User: The target is a lipid-binding protein from a Flavobacteriaceae bacterium: MQVPFFHIRKTSILILAMLFSFNGHAQENWRLKKDRNGVKIYSRDYPNSKFKEYKAIMVVKTSLQEVKAIVLDADNLKNWNYKTSKSKLVKKIDENKFIFYLFNDMPWPVLNRDHVSDVAVTYPNDKSIRINISPNNDILPENKGTVRITNFKGFWLLEETSKGISITHQLFGDPEGGVPAWLVNSQLVKSPYTSFNNLKDLLENKDD

The starting nanobody, numbered sequentially rather than by an antibody scheme, is: EVQLVESGGGLVQAGGSLRLSCVASGITLEDDFLAWYRQPPGNERDWVATIYDDKSLLADSVKGRFTVSRDNAKNTLYLQMNSLEPEDTATYYCWDDEDKIWGQGTLVTVSS

Modelled complex:
């Protein structure tokens, strides 16, 4: 004979947990590191890593399609993304799936890094676009003198709001190669802050 | 005009100390990756130190003898050189990795 379950107590716990998550978007162990020029940068620890994750947020008066077009223009990422000296569309698989190659300059004595990513576009609803970024470690050979980053994960989230398009970029990456964590983590603010300001300039100066 | 200007070089005897300064104008050094390099006579330019915020990396040849620091209020990068050796004789340059700008250099000569 089965004993009755404690449904009421579990239901009460779930309701209380949902109330705490109302303000949790910026509260999930995210620490605000910079809030300037309309750009906010947060960082947090990443599970099982000495390297941190960042989140960058801004709102720009533009359209979802204009932001999507710039973010997905692989060949031109090098023109606005921080310390990116090479960027290329490796392959367009379909309208929502791409393979990108990026090469990032590092300060001496750290070797330069590159990575190859699967880029997947999804539409959570009719007012948002999510662009997922994950490693593609099999399609391109490594280059001598460059460290291939193979452990990274991130996304862009583009959302219509009453004030414009909210643009969120979240990224974790292990730089490989035994680089001290403080060196990598010290760039977690400068990199996305610079890239977001450049992106904002492109979006604000574009003909509509 | 954007420039980096090093100073504080000179002649010093082995075992002595010098403090080099690199003052920026036309740009702000705050929140930049900054570095010191040196070029011994007749040789290539060698990396000495890199600093970001309050943390630094030093070349093995100078660890324990040199310290790099910065003063954001003065827009200035420093290199404190202690226990100088004749092998430290070089022209010392500062480098801003964000703006890709070299200073003009300051000569350090260490006599035996």

Where do they meet?

Model: The site spans the target's loop residues Tyr82, Lys83 and Asp105 to Pro109, and a helical surface bearing Trp182, Leu183, Ser186, Gln187 and Lys190. The nanobody uses all three CDR loops, plus framework Trp47 against the target's Trp108 and Pro109. Every structure and effect described here is computationally predicted, not measured. Each mutant is built on and compared with the best design so far, the template.

User: What does Asp31Asn with Lys55Pro do?

Model: This mutant is predicted to bind far more weakly. In the template, CDR1's Asp31 makes a backbone hydrogen bond with target Lys190, and CDR2's Lys55 rests against target Trp182. The mutant has no reliable pose to inspect. Lost charge or a proline-distorted loop could be responsible.

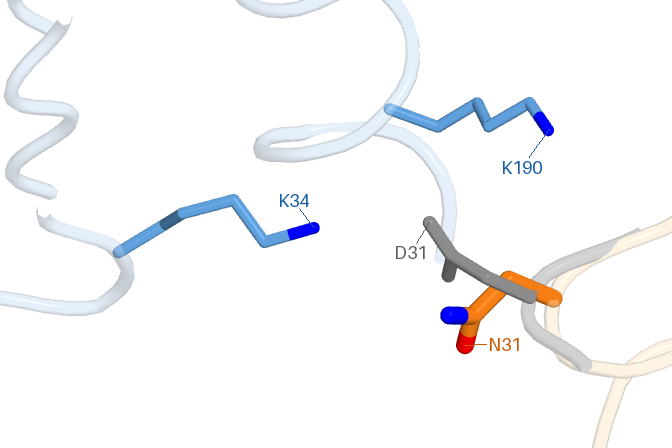
Asp31Asn near target Lys34 and Lys190, with the old side chain gray, the new one orange and target residues blue. These views use one predicted model apiece and draw its polar contacts as dashes; the description keeps to bonds found in a majority of the models.

User: And Tyr52Phe with Lys55Met, both in CDR2?

Model: The modelled interaction gets much weaker, and its geometry is uncertain. Phenylalanine lacks the hydroxyl with which Tyr52 can hydrogen-bond to the target's Ser186 backbone, while methionine removes the charge beside Trp182. Their effects cannot be separated.

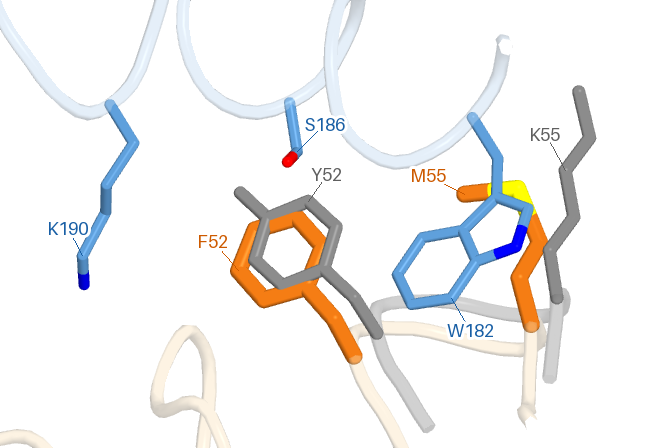
Tyr52Phe and Lys55Met with target Trp182, Ser186 and Lys190.

User: What about Lys55Asn with Leu57Ile in that loop?

Model: The pair is predicted to boost binding and becomes the template. Asn55 still lies against target Trp182, Ile57 keeps leucine's contacts with Pro109 and Trp182, and the binder's Tyr52 now reaches Lys190. Such similar contacts explain little, though branched isoleucine may fit those rings better.

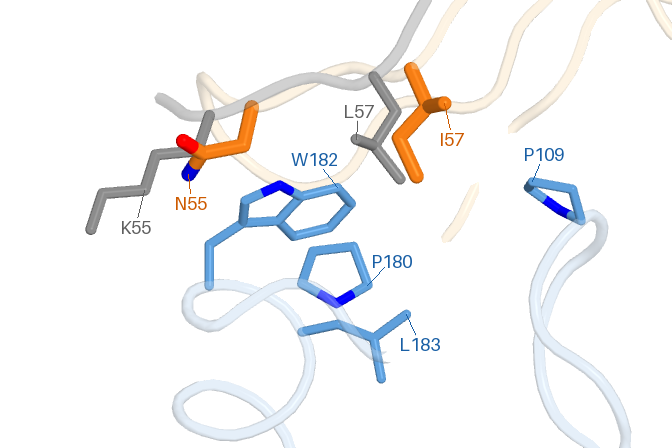
Leu57Ile and Lys55Asn with target Pro109, Pro180, Trp182 and Leu183.

User: How do Asp97Trp and Glu98Asp fare in CDR3?

Model: They outperform the template in silico, and both carry forward. Position 97 loses its salt bridge to target Lys83 but keeps the backbone hydrogen bond, and its packing spreads from Pro107 alone to Lys83, Asp105 and Met106 too. Asp98 retains the hydrogen bond to Tyr82, bonds to Lys83 through backbone, and switches its salt bridge from Lys83 to Lys190. The binder's Tyr52 loses its Lys190 contact. The indole's broad coverage plausibly helps, although both substitutions arrive together.

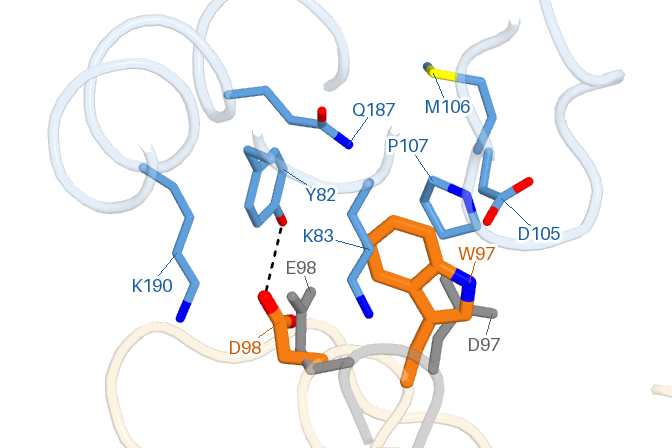
Asp97Trp and Glu98Asp with target Tyr82, Lys83, Asp105 to Pro107 and Lys190.

User: What happens with Phe33Leu in CDR1?

Model: It is predicted to bind worse. Phenylalanine spans target Pro107, Leu183 and Gln187, whereas leucine reaches only Pro107. The smaller side chain apparently leaves a gap that a new contact between the binder's Tyr52 and target Trp182 cannot offset.

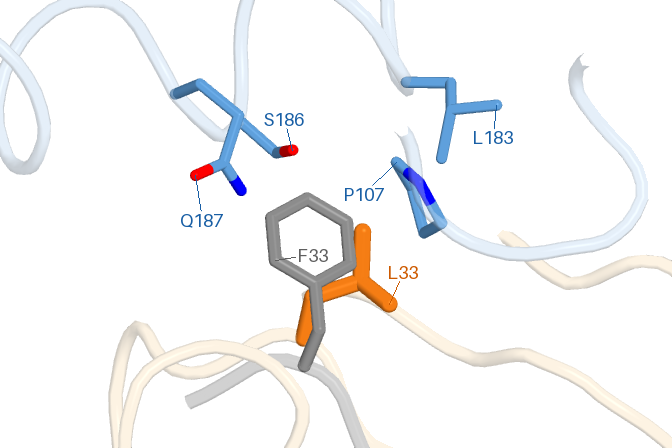
Phe33Leu with target Pro107, Leu183, Ser186 and Gln187.

User: And Ile57Tyr?

Model: This substitution is predicted to diminish binding. Tyrosine keeps isoleucine's contacts with target Pro109 and Trp182 and adds Pro180, so lost contacts are not the explanation. A bulky, rigid ring may sit less comfortably here than an aliphatic chain.

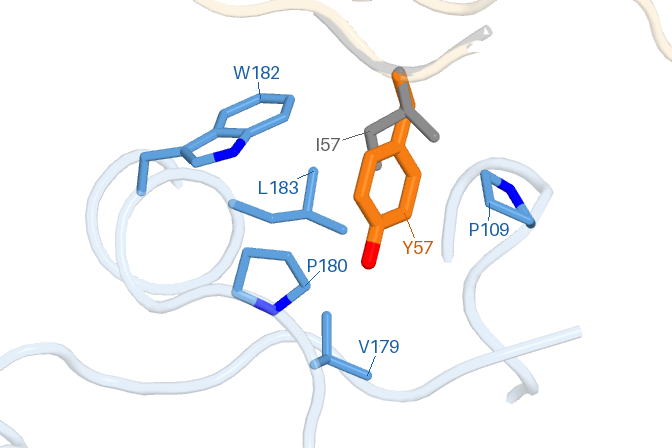
Ile57Tyr with target Pro109, Pro180, Trp182 and Leu183.

User: What comes of Asp31Gly with Ser56Thr?

Model: The mutant underperforms in silico. Position 31 goes from a backbone hydrogen bond with target Lys190 to merely grazing it, and CDR2's position 56 loses its faint contact with Trp182. Glycine may loosen CDR1, and it removes an acid near target lysines, but threonine could contribute too.

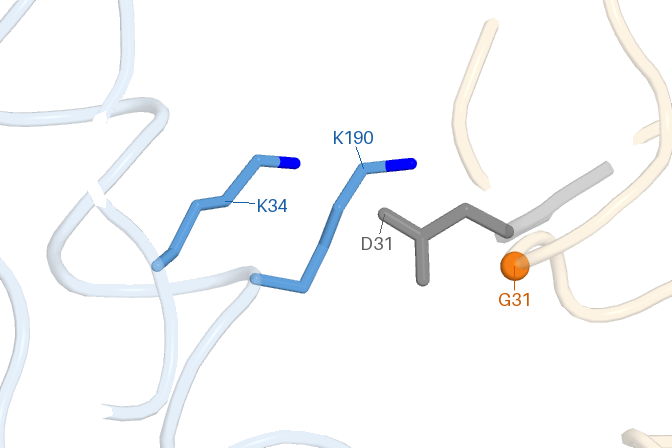
Asp31Gly near target Lys34 and Lys190.

User: How about Asn55Leu with Asp98Gln?

Model: Predicted binding is far weaker, with no dependable pose. Neutral glutamine cannot reproduce Asp98's salt bridge to target Lys190, and leucine puts a hydrophobic group where polar Asn55 meets Trp182. Either could be costly.

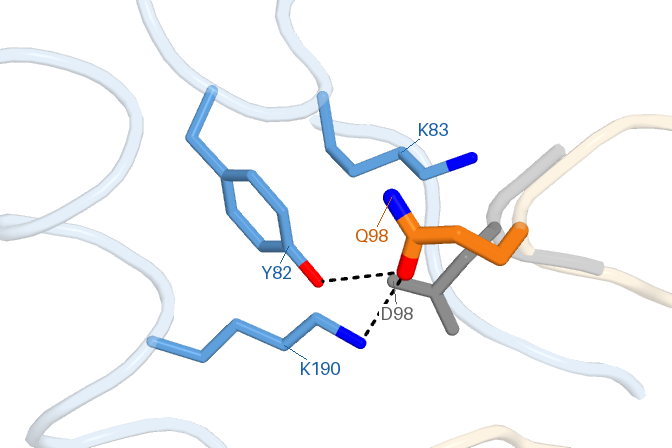
Asp98Gln with target Tyr82, Lys83 and Lys190.

User: What does Thr50Ile do in CDR2?

Model: It underperforms badly in silico, and the complex can no longer be placed with confidence. Thr50 hydrogen-bonds to the backbone of target Trp108. Isoleucine is also beta-branched, but bulkier and without a hydroxyl, suggesting that this spot needs a small polar group.

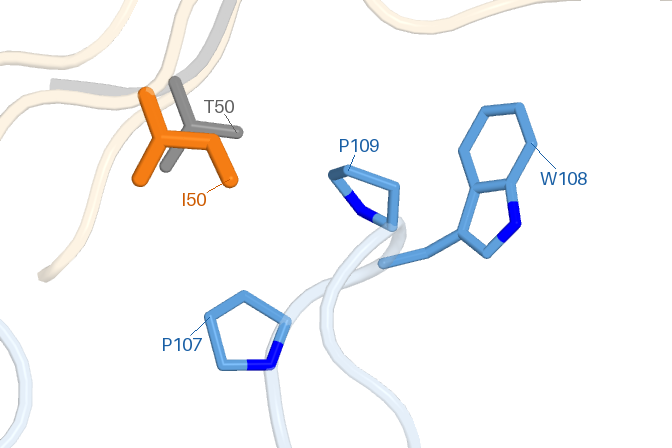
Thr50Ile with target Pro107, Trp108 and Pro109.

User: And Ile57Met with Trp97Asp?

Model: The modelled interaction gets weaker. Met57 keeps target Pro109 and Trp182 and adds Val110. Asp97 regains the Lys83 salt bridge but gives up tryptophan's packing on Lys83 and Asp105 to Pro107, while the binder's Asp98 loses its backbone bond to Lys83. That lost coverage is the likelier cause.

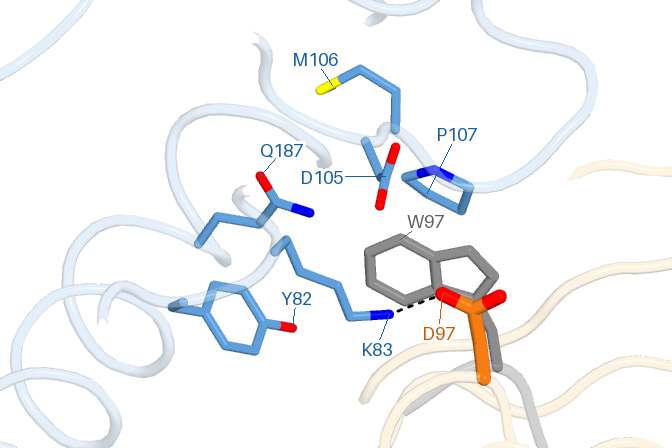
Trp97Asp with target Tyr82, Lys83 and Asp105 to Pro107.

User: What about Tyr52Asn with Asp98Glu?

Model: Predicted binding is essentially unchanged, so the template stays. Position 52 trades contact with target Ser186 for Trp182, which the binder's Phe33 also reaches. Glu98 preserves aspartate's bonds to Tyr82, Lys83 and Lys190. Either acid seems workable, unless the two substitutions offset each other.

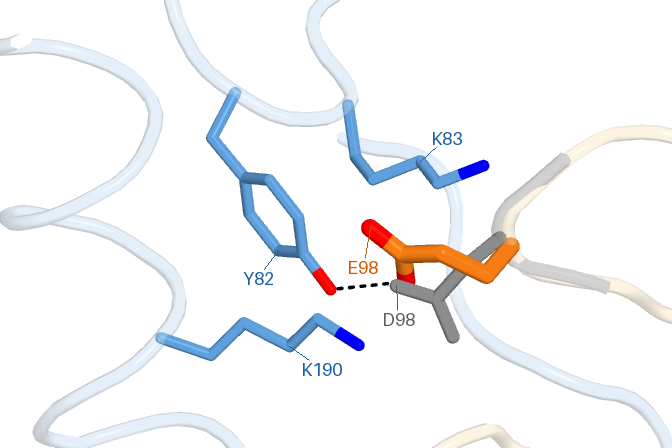
Asp98Glu with target Tyr82, Lys83 and Lys190.

User: How does Asp98His with Lys100Trp compare?

Model: It is predicted to bind much worse, and no trustworthy pose emerges. Histidine removes the acid paired with target Lys190, while tryptophan adds bulk in CDR3 where Lys100 only brushes Lys83 and Asp105. This echoes the Gln98 mutant, though neither isolates the charge.

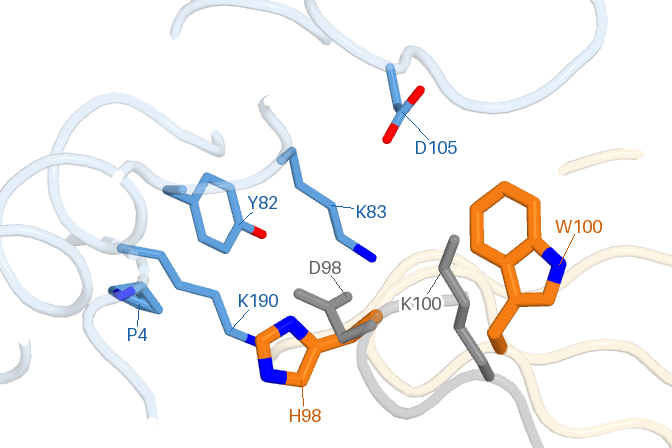
Asp98His and Lys100Trp with target Tyr82, Lys83, Asp105 and Lys190.

User: And Ser56Ala with Ile57Met?

Model: The mutant performs about level with the template in silico and is not kept. Alanine, like serine, just skims target Trp182, and Met57 adds Pro180 to the Pro109 and Trp182 contacts. Methionine looks tolerated, which further implicates Trp97Asp in the earlier pairing.

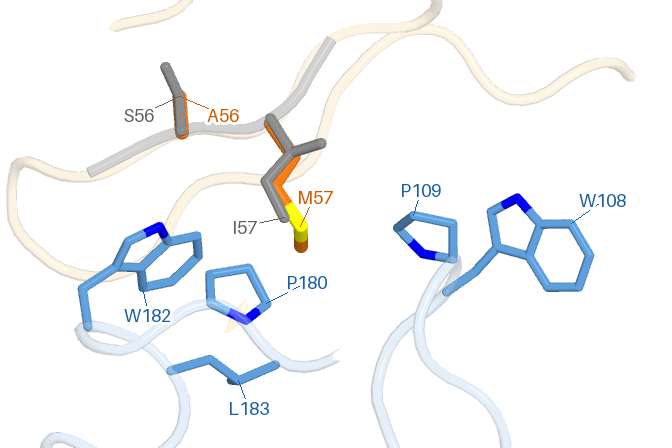
Ile57Met and Ser56Ala with target Pro109, Pro180 and Trp182.

User: What does Phe33Tyr do?

Model: It is predicted to bind more tightly and becomes the template. The ring still covers target Pro107 and Leu183, now touches Lys190, and gains hydrogen bonds to Ser186 and Gln187. The binder's Tyr52 also picks up Trp182. Tyrosine seems to suit a hydrophobic patch with a polar rim.

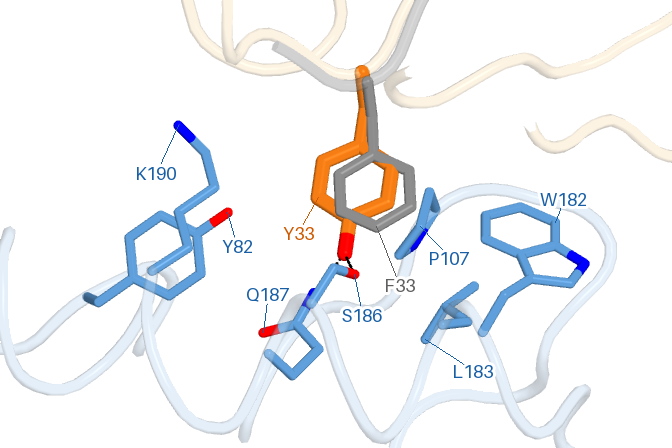
Phe33Tyr with target Pro107, Leu183, Ser186, Gln187 and Lys190.

User: And Asp32Asn with Ser56Ala?

Model: The modelled interaction gets stronger, and both are kept. In this template, CDR1's Asp32 hardly reaches target Lys190, but Asn32 hydrogen-bonds to it, while the binder's Tyr33 loses its contact there. Position 56 remains marginal against Trp182. The new bond is the likelier contributor, though it is not isolated.

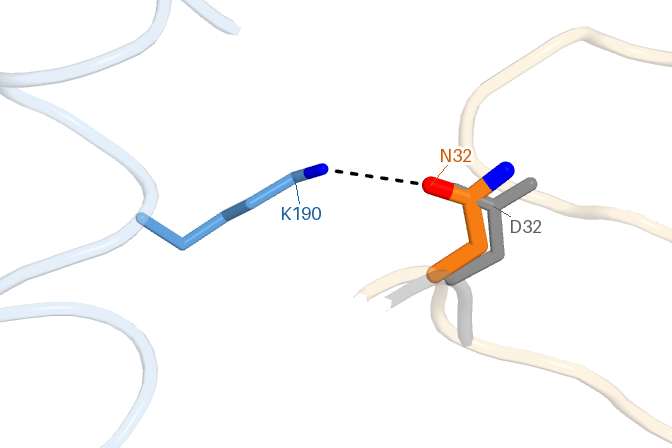
Asp32Asn with target Lys190.

User: Which design is best overall?

Model: The one carrying Asp32Asn, Phe33Tyr, Lys55Asn, Ser56Ala, Leu57Ile, Asp97Trp and Glu98Asp, which has a confident pose and is predicted to bind far better than the start: EVQLVESGGGLVQAGGSLRLSCVASGITLEDNYLAWYRQPPGNERDWVATIYDDNAILADSVKGRFTVSRDNAKNTLYLQMNSLEPEDTATYYCWDWDDKIWGQGTLVTVSS

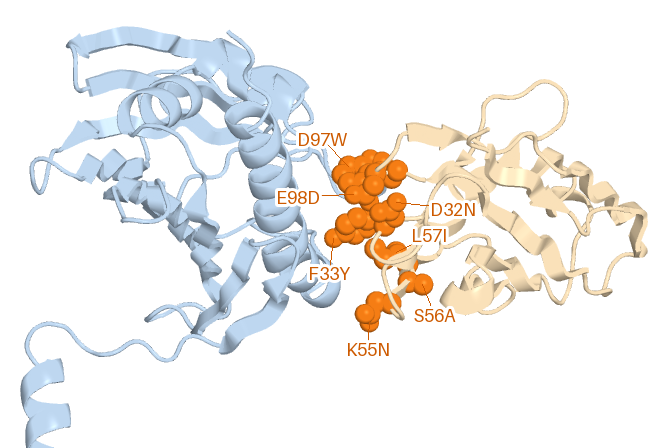
The final complex, with the target pale blue, the binder pale orange and side chains that differ from the start as orange spheres.

User: What does this target want from a binder?

Model: The predictions favor aromatic coverage around target Pro107: Tyr33, which also hydrogen-bonds to Ser186 and Gln187, and Trp97 along the loop. They favor polar partners for target Lys190, namely Asn32 and acids at 31 and 98, with Asp31 also pairing with Lys34. Thr50 supplies a hydroxyl to the target's Trp108 backbone, beside the binder's Trp47. Against target Trp182, Asn55 and an aliphatic residue at 57 fare well.

They disfavor leucine at 33, isoleucine at 50 and tyrosine at 57. With less certainty, since those substitutions come in pairs, they also argue against losing the acid at 31 or 98, restoring aspartate at 97, or placing proline, methionine or leucine at 55.